Mutations in a nanobody designed against YtrA

The target is the HTH-type transcriptional repressor YtrA from Lachnospiraceae.

Target sequence: MIYREALPAGSRLPSVRQLAMDLSINPNTIQRAYAQLEKEGLIYPVKGKGNFVADTQQIKKKNREDYRRELLETVQKGRSLGFSEEELVAEVEHSYEEGEE

Starting nanobody, numbered sequentially along the chain: QVQLVESGGGSVQAGGSLRLSCAASGRLSPNYIEAWFRQAPGKERENVAVILPSKEDTYYAESVKGRFTISRDNAKNTVYLQMNSLKPEDTAVYYCAAFNLFELNRRDASRPFYWGQGTQVTVSS

Structure prediction before any mutation:
């Protein structure tokens, strides 16, 4: 019985060189494919170990946590520069109005 | 199982154009790496063009750069190879192929790779 099965999160992908050899495709092309998948959050590199299949829900959670931390730091800097809560909220609202267009 | 079916091959005079199509019988995910290969008599099969999932990333063999264009229509589940300024050296059987890094073939440790049956292109001088 033959069936297709998705690689689980954390699976190691072949190296660029190995995959290029297996597919008879230029290594630069494989490298670009891996870079695009990483940009989309579908794989992640581990230094010295290669590329791995991402757990996309877990990565989204971490990215949101990192963003929240950066936002809070920026808000604190704004307060030290004299920005009021009302001014900062207005900027957020303005940004959403422009994004709607 | 996905099956790929090429069409659009044929005979043309040097300098002419042909457009090859590769339709998938099953739904391919948008993350497939898709490619065209060709094999002339007595030669090894060679990669001609590759299209990556983002459509903006393409690669071409040096021998066809500037003359061939690979493209994908996701709504039709079809990949194309536009071949312009054809030369007798382009005479070969052309194969389309697809590969998805996130799928396994349990009977084969290699990554899944799907191939079409091939379509003949003949360019006469």
């Amino acid at each position: 019985m033959i069936y297709r099965e998705a690689l689980p999160a954390g699976s190691r992908l072949p190296s660029v060189r190995q995959l290029a050899m297996d597919l008879s495709i230029n290594p630069n092309t494989i490298q670009r494919a891996y870079a695009q998948l990483e940009k989309e959050g579908l794989i992640y590199p581990v230094k010295g170990k290669g590329n791995f299949v991402a757990d996309t829900q877990q990565i989204k959670k971490k990215n949101r946590e990192d963003y929240r931390r950066e936002l809070l730091e920026t808000v604190q800097k704004g307060r030290s520069l004299g920005f009021s809560e009302e001014e900062l909220v207005a900027e957020v609202e303005h940004s959403y109005e422009e994004g709607e267009e | 199982q996905v099956q790929l079916v090429e069409s659009g091959g044929g005979s043309v005079q040097a300098g002419g154009s042909l457009r090859l199509s590769c339709a998938a019988s099953g739904r391919l995910s948008p993350n497939y790496i898709e490619a065209w290969f060709r094999q002339a008599p007595g030669k090894e099969r060679e990669n001609v063009a590759v299209i990556l999932p983002s459509k903006e990333d393409t690669y071409y063999a040096e021998s066809v750069k500037g003359r061939f264009t690979i493209s994908r229509d996701n709504a039709k589940n079809t990949v194309y190879l536009q071949m312009n300024s054809l030369k007798p050296e382009d005479t070969a059987v052309y194969y389309c192929a697809a590969f998805n890094l996130f799928e396994l073939n349990r009977r084969d440790a290699s990554r899944p790779f799907y191939w079409g049956q091939g379509t003949q292109v003949t360019v006469s001088s």

All structures and binding effects described here are computed predictions, and none is an experimental measurement.

(1) The first mutant has aspartate in place of Phe99, a CDR3 residue that rests against the target's Leu19 and Leu23. Should this mutation be adopted, the target is predicted to be held more weakly. No reliable binding arrangement emerges, probably because a small, charged side chain cannot cover two leucines as an aromatic ring does. The starting design remains the baseline.

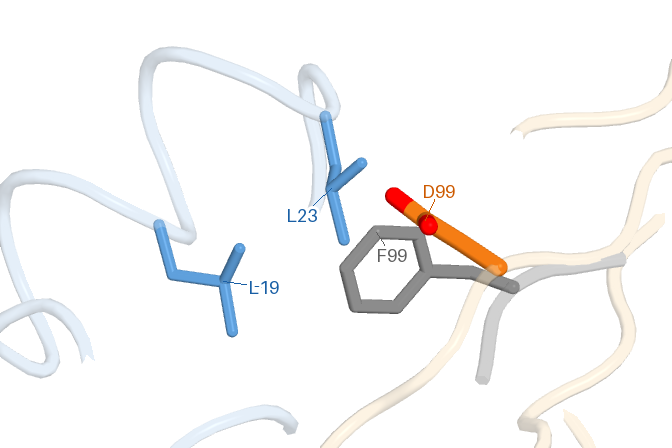
Aspartate in place of Phe99 beside the target's Leu19 and Leu23, with the old side chain gray, the new one orange and target residues blue, as in all close-ups. These views use one predicted model apiece and draw its polar contacts as dashes; a bond that most other predictions lack is treated as absent in the text.

(2) Leucine in place of Ile33 (CDR1) is combined with valine in place of Leu104 (CDR3). Ile33 grazes the target's Ala33, while Leu104 touches the target's Leu7 and forms a backbone hydrogen bond with its Glu5. With this pair, predicted binding gets better. Val104 preserves those contacts, Leu33 also brushes the target's Ile25 and Ile30, and the backbone of binder Thr58 gains a hydrogen bond to target Arg32. The nonpolar surfaces may fit more closely, though neither mutation can be credited alone. Both enter the baseline.

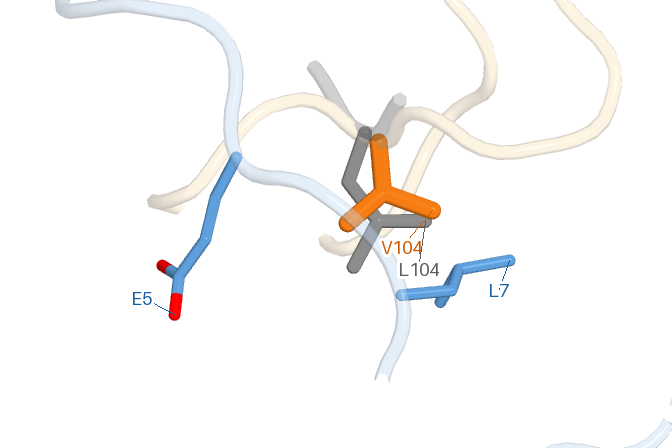
Valine in place of Leu104, with the target's Glu5 and Leu7.

(3) This mutant carries arginine in place of Leu52 (CDR2) and phenylalanine in place of Arg106 (CDR3). Leu52 lies against the target's Arg32 and Ala33. Arg106 touches the target's Tyr3, bonds to it backbone to backbone, and forms a salt bridge with its Glu5. Next to the baseline, the mutant is predicted to bind worse, and it cannot be placed with confidence. Positive charge beside target Arg32, loss of the salt bridge, or both could be responsible. Neither mutation is kept.

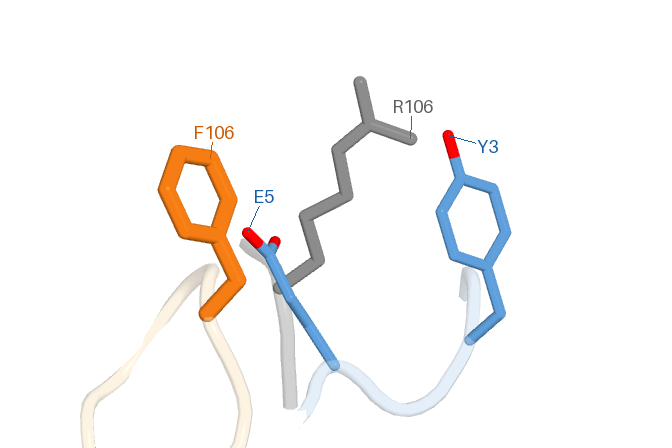
Phenylalanine in place of Arg106, with the target's Tyr3 and Glu5.

(4) Glycine in place of Glu103 removes a CDR3 side chain that lies along the target's Arg4 and pairs with its charge. Predicted binding by this mutant trails that of the baseline, and its position on the target is uncertain. Besides giving up the salt bridge, glycine may loosen a loop whose neighboring residues bond to the target's backbone. Glu103 stays.

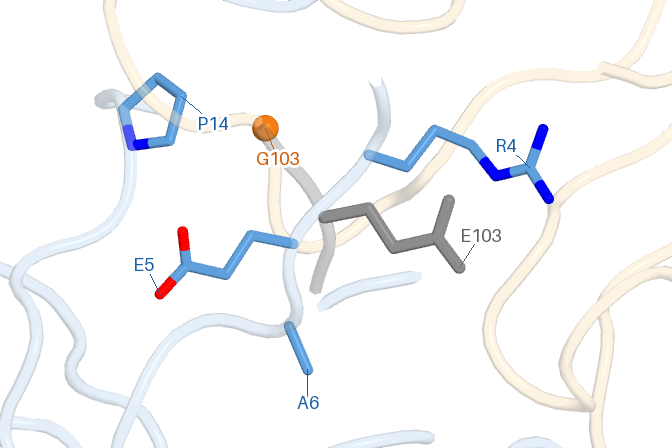
Glycine in place of Glu103, with the target's Arg4, Glu5, Ala6 and Pro14.

(5) Leucine in place of Tyr59 (CDR2) comes together with glutamate in place of Arg106. Tyr59 touches the target's Asn26 and Thr29 and hydrogen-bonds to the former, while Arg106 engages the target's Tyr3 and Glu5. The pair makes predicted binding weaker and leaves no dependable model of the complex. Leucine lacks the ring and hydroxyl, and glutamate would be expected to repel target Glu5, but these effects cannot be separated. The baseline is unchanged.

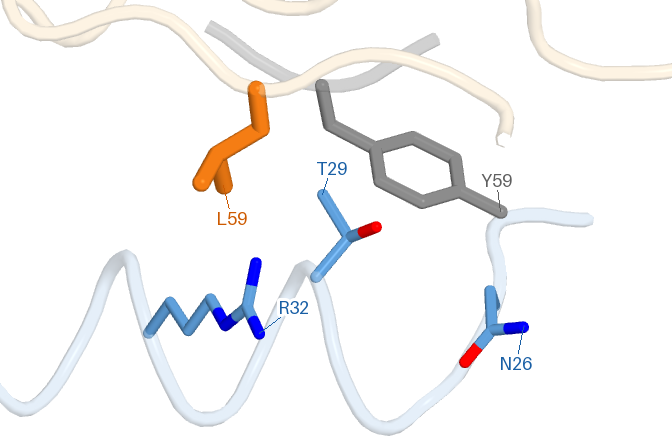
Leucine in place of Tyr59, with the target's Asn26, Thr29 and Arg32.

(6) Isoleucine in place of Arg111 alters a CDR3 residue that leans on the target's Pro14. Should it be adopted, the target is expected to be held about equally tightly. Ile111 meets target Leu19 instead. Binder Phe99 reaches target Ile25 and the backbone of binder Phe113 bonds to target Arg4, but the bond from binder Thr58 to target Arg32 disappears. Gains and losses appear to balance, suggesting that charge is not essential here. Arg111 is retained.

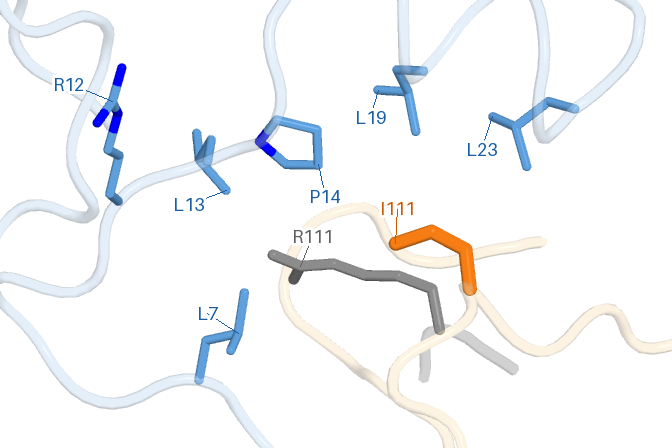
Isoleucine in place of Arg111, with target residues including Pro14, Leu19 and Leu23.

(7) The next mutation is leucine in place of Phe102. This CDR3 ring sits among the target's Leu37, Leu42, Ile43 and Val53, and its backbone bonds to that of target Leu7. When it comes to this exchange, modelled binding improves. Leu102 keeps the backbone bond and the target's Leu37 and Leu42, trading Ile43 and Val53 for Leu13. Binder Asp57 and Glu103 gain contact with target Arg32 and Glu5 respectively, while binder Leu101 leaves target Tyr34. A smaller, branched side chain may settle more easily into this aliphatic pocket. The mutant becomes the baseline.

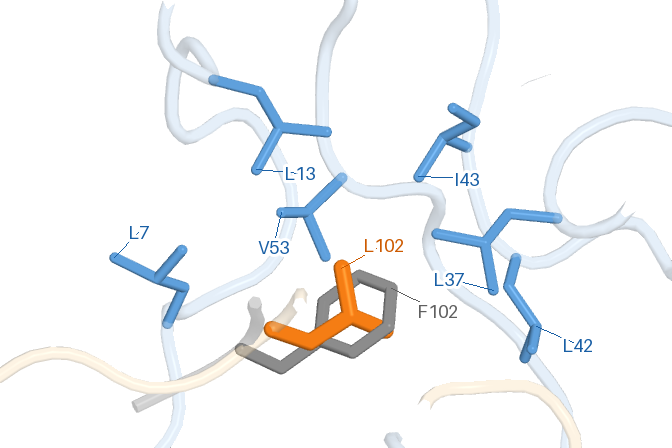
Leucine in place of Phe102, with the target's Leu7, Leu13, Leu37, Leu42, Ile43 and Val53.

(8) Phenylalanine in place of Leu52 enlarges the CDR2 side chain facing the target's Arg32 and Ala33. Compared with the baseline, this mutant is predicted to bind worse. The ring adds target Thr29, and some contacts form elsewhere, but binder Val50 loses target Ile25, binder Phe99 loses target Leu19, and binder Asp57 no longer lies against target Arg32. The added bulk plausibly disturbs the fit of its neighbors, and Leu52 is kept.

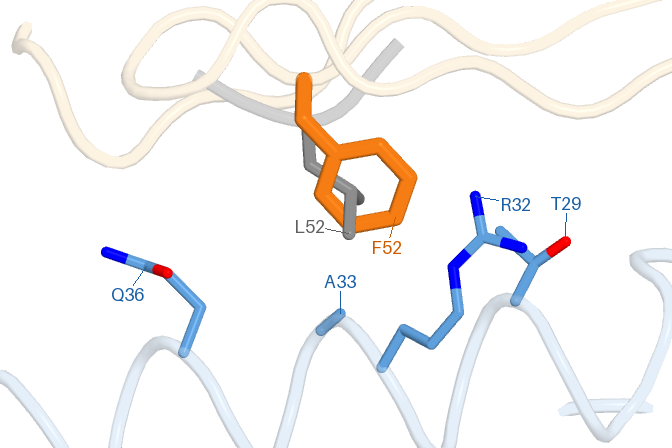
Phenylalanine in place of Leu52, with the target's Thr29, Arg32, Ala33 and Gln36.

(9) Methionine in place of Ser54 changes a CDR2 residue whose backbone hydrogen-bonds to the target's Gln36. Computed binding by the mutant resembles that of the baseline. The bond survives and methionine reaches target Glu40, while binder Asp57 loses its close fit against target Arg32. A backbone bond can tolerate different side chains, and a nonpolar contact with glutamate may add little. The mutation is not carried forward.

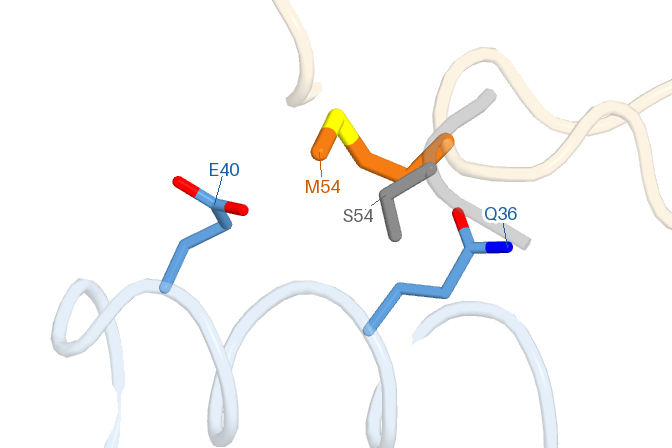
Methionine in place of Ser54, with the target's Gln36 and Glu40.

(10) Phenylalanine in place of Tyr59 removes only the hydroxyl from a ring that now touches the target's Asn26 and Thr29. The mutation makes binding weaker in the prediction. Phe59 keeps Thr29 but loses Asn26, and binder Asp57 again eases away from target Arg32. The hydroxyl seems to suit this polar spot, a reading also compatible with the earlier double mutant that had leucine here. Tyr59 remains.

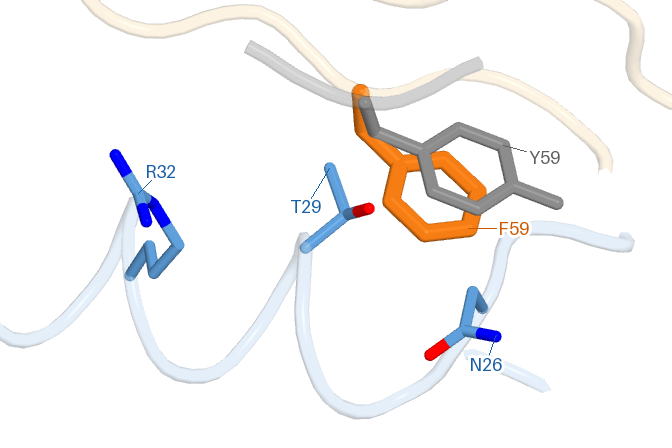
Phenylalanine in place of Tyr59, with the target's Asn26, Thr29 and Arg32.

(11) Valine in place of Pro30 affects a CDR1 residue that only skims the target's Leu37 and Glu40. Should valine be adopted, the model has the target held more tightly. Val30 sits firmly against target Glu40, and binder Leu33 closes on target Ile25 as binder Phe37 leaves it. Target Arg4 exchanges its hydrogen bond with binder Tyr114 for bonds to the backbone of binder Pro112 and Phe113. Relief from proline's rigid ring may let the loops seat better. Val30 joins the baseline.

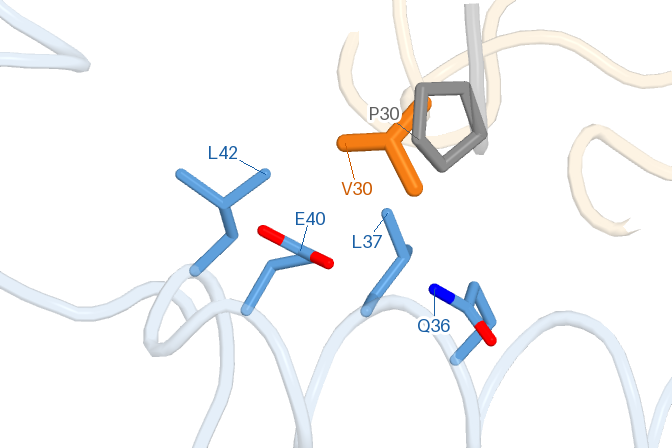
Valine in place of Pro30, with the target's Gln36, Leu37, Glu40 and Leu42.

(12) This mutant has arginine in place of Asn105, which contacts the target's Ile2 from CDR3. Here, predicted binding gets worse. Arg105 still touches Ile2, but target Arg4 returns to binder Tyr114 and gives up its bonds to the backbone of binder Pro112 and Phe113. Binder Leu101 also loses target Ala33. A long, positive side chain near target Arg4 may unsettle this region, and Asn105 stays.

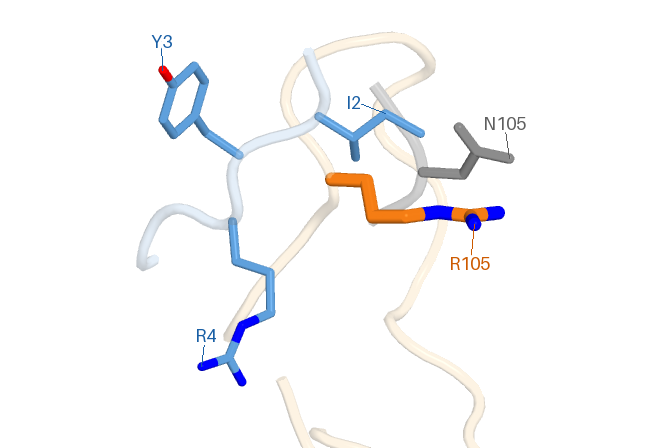
Arginine in place of Asn105, with the target's Ile2, Tyr3 and Arg4.

(13) Histidine in place of Asp57 replaces the CDR2 residue that forms a salt bridge with the target's Arg32. Next to the baseline, the mutant is expected to bind better. His57 lies against the target's Thr29 and Arg32 and hydrogen-bonds to Thr29. Binder Leu101 regains target Tyr34, although binder Thr58 loses its bond to target Arg32. A polar ring that both covers the helix and bonds to it apparently outweighs the charge pair. This mutant is the new baseline.

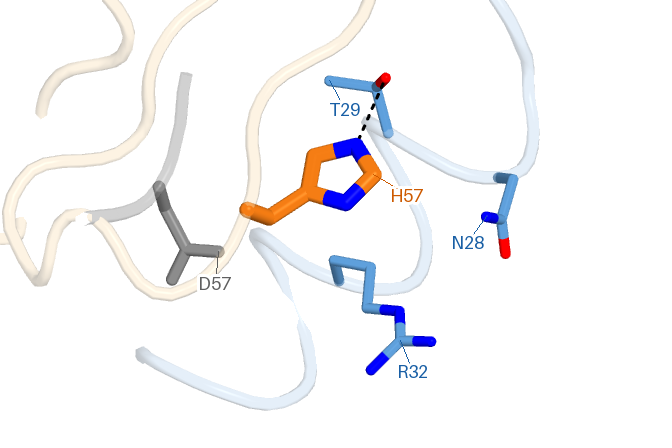
Histidine in place of Asp57, with the target's Asn28, Thr29 and Arg32.

(14) Two adjacent CDR3 mutations are made, lysine in place of Val104 and serine in place of Asn105. Val104 touches the target's Leu7 and bonds to the backbone of its Glu5, and Asn105 touches its Ile2. Predicted binding by this mutant falls far behind that of the baseline. Lys104 retains the valine's contacts, but Ser105 only brushes the target's Ile2 and Tyr3, and the nanobody shifts. Binder Val30 leaves the target's Gln36 and Glu40, and binder His57 loses its bond to target Thr29. A local misfit may spread across the interface, though its source is unresolved. Both mutations are discarded.

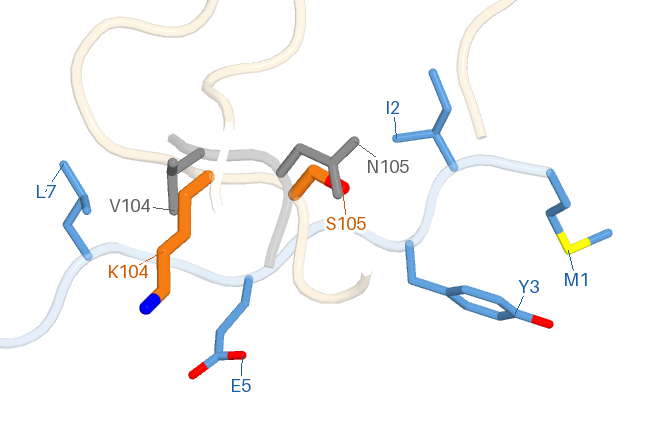
Lysine in place of Val104 and serine in place of Asn105, with the target's Met1, Ile2, Tyr3, Glu5 and Leu7.

(15) Proline in place of Leu101 changes the CDR3 residue nestled against the target's Ala33, Tyr34 and Leu37. It makes predicted binding far weaker, with no trustworthy placement of the nanobody. Proline lacks leucine's reach and constrains the backbone, which may distort the neighboring bond between binder Leu102 and target Leu7. Leu101 is retained.

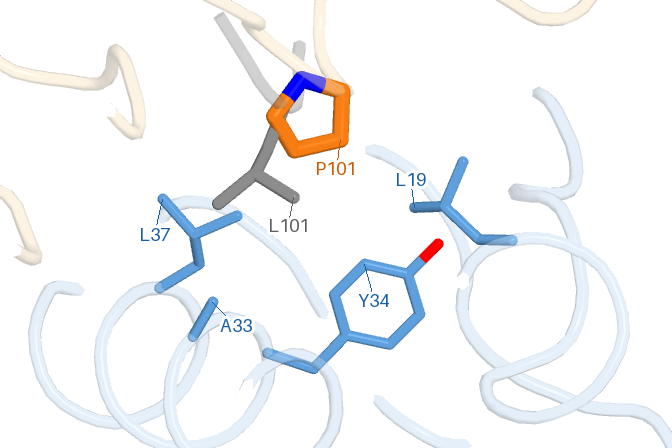
Proline in place of Leu101, with the target's Leu19, Ala33, Tyr34 and Leu37.

(16) Glycine in place of Arg111 removes the side chain that rests on the target's Pro14. Should it be adopted, the predicted hold on the target is weaker. Gly111 makes no lasting contact. Despite some gains nearby, binder Val30 loses the target's Gln36 and Glu40, binder Leu101 loses target Tyr34, and binder Arg106 approaches the like-charged target Arg4. Since isoleucine is tolerated in an earlier baseline, the position probably needs bulk or backbone restraint more than charge. The baseline stands.

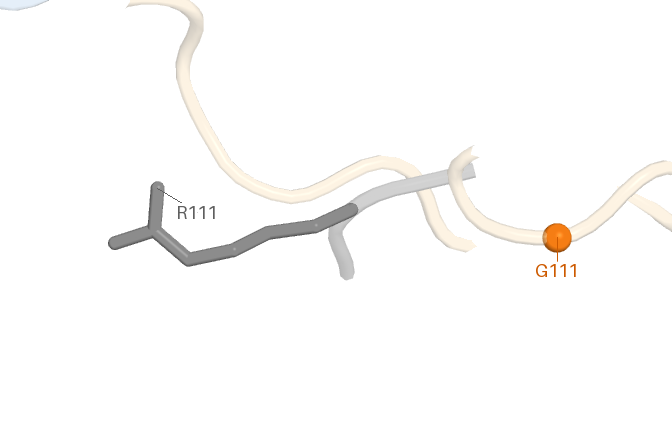
Glycine in place of Arg111, with no target residue near enough to be drawn.

(17) Glutamine in place of Pro112 alters a CDR3 residue that touches the target's Ile2 and bonds through its backbone to the target's Arg4. With this mutation, computed binding gets worse. Gln112 keeps the hydrogen bond but loses Ile2. Proline likely supplies both a nonpolar surface and a useful stiffness that glutamine lacks, and it is kept.

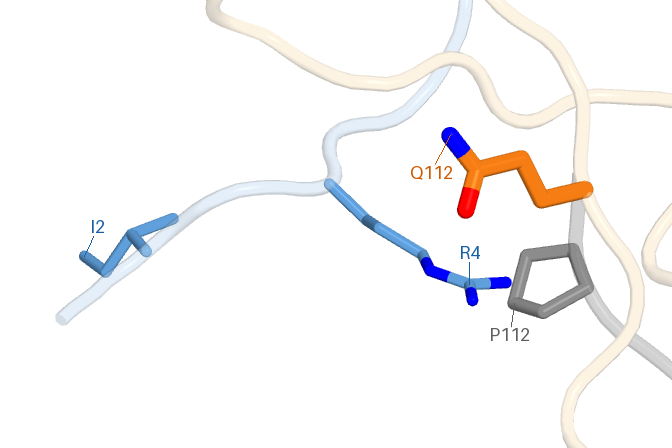
Glutamine in place of Pro112, with the target's Ile2 and Arg4.

The best design is mutant 13, which is predicted to bind far better than the starting nanobody and has a confidently modelled interface. It carries valine in place of Pro30, leucine in place of Ile33, histidine in place of Asp57, leucine in place of Phe102 and valine in place of Leu104.

Final sequence: QVQLVESGGGSVQAGGSLRLSCAASGRLSVNYLEAWFRQAPGKERENVAVILPSKEHTYYAESVKGRFTISRDNAKNTVYLQMNSLKPEDTAVYYCAAFNLLEVNRRDASRPFYWGQGTQVTVSS

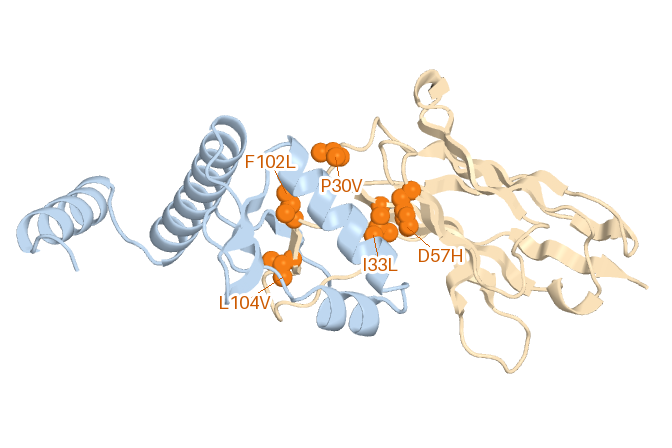
The final complex, with the target pale blue, the binder pale orange and side chains that differ from the start shown as orange spheres.

The predictions favor a binder whose CDR3 covers the target's nonpolar helical surfaces while pairing with its N-terminal backbone. Binder Phe99 covers target Leu19 and Leu23, binder Leu101 meets target Ala33, Tyr34 and Leu37, and at binder position 102 leucine is preferred to phenylalanine. Binder residues 102, 104 and 106 bond to the backbone of target Leu7, Glu5 and Tyr3 respectively. Around these, the models favor keeping the binder's Glu103, Asn105 and Pro112 and a substantial side chain at 111. Val104 and Arg106 also belong to the best design, although neither is tested alone.

In the binder's other loops, the predictions favor valine at 30 against target Gln36 and Glu40, a side chain of leucine's size at 52, and polar rings at 57 and 59, with histidine bonding to target Thr29 and tyrosine reaching target Asn26. They disfavor aspartate at 99, proline at 101, glycine at 103 or 111, arginine at 105, glutamine at 112, phenylalanine at 52 or 59, and the combination of lysine at 104 with serine at 105.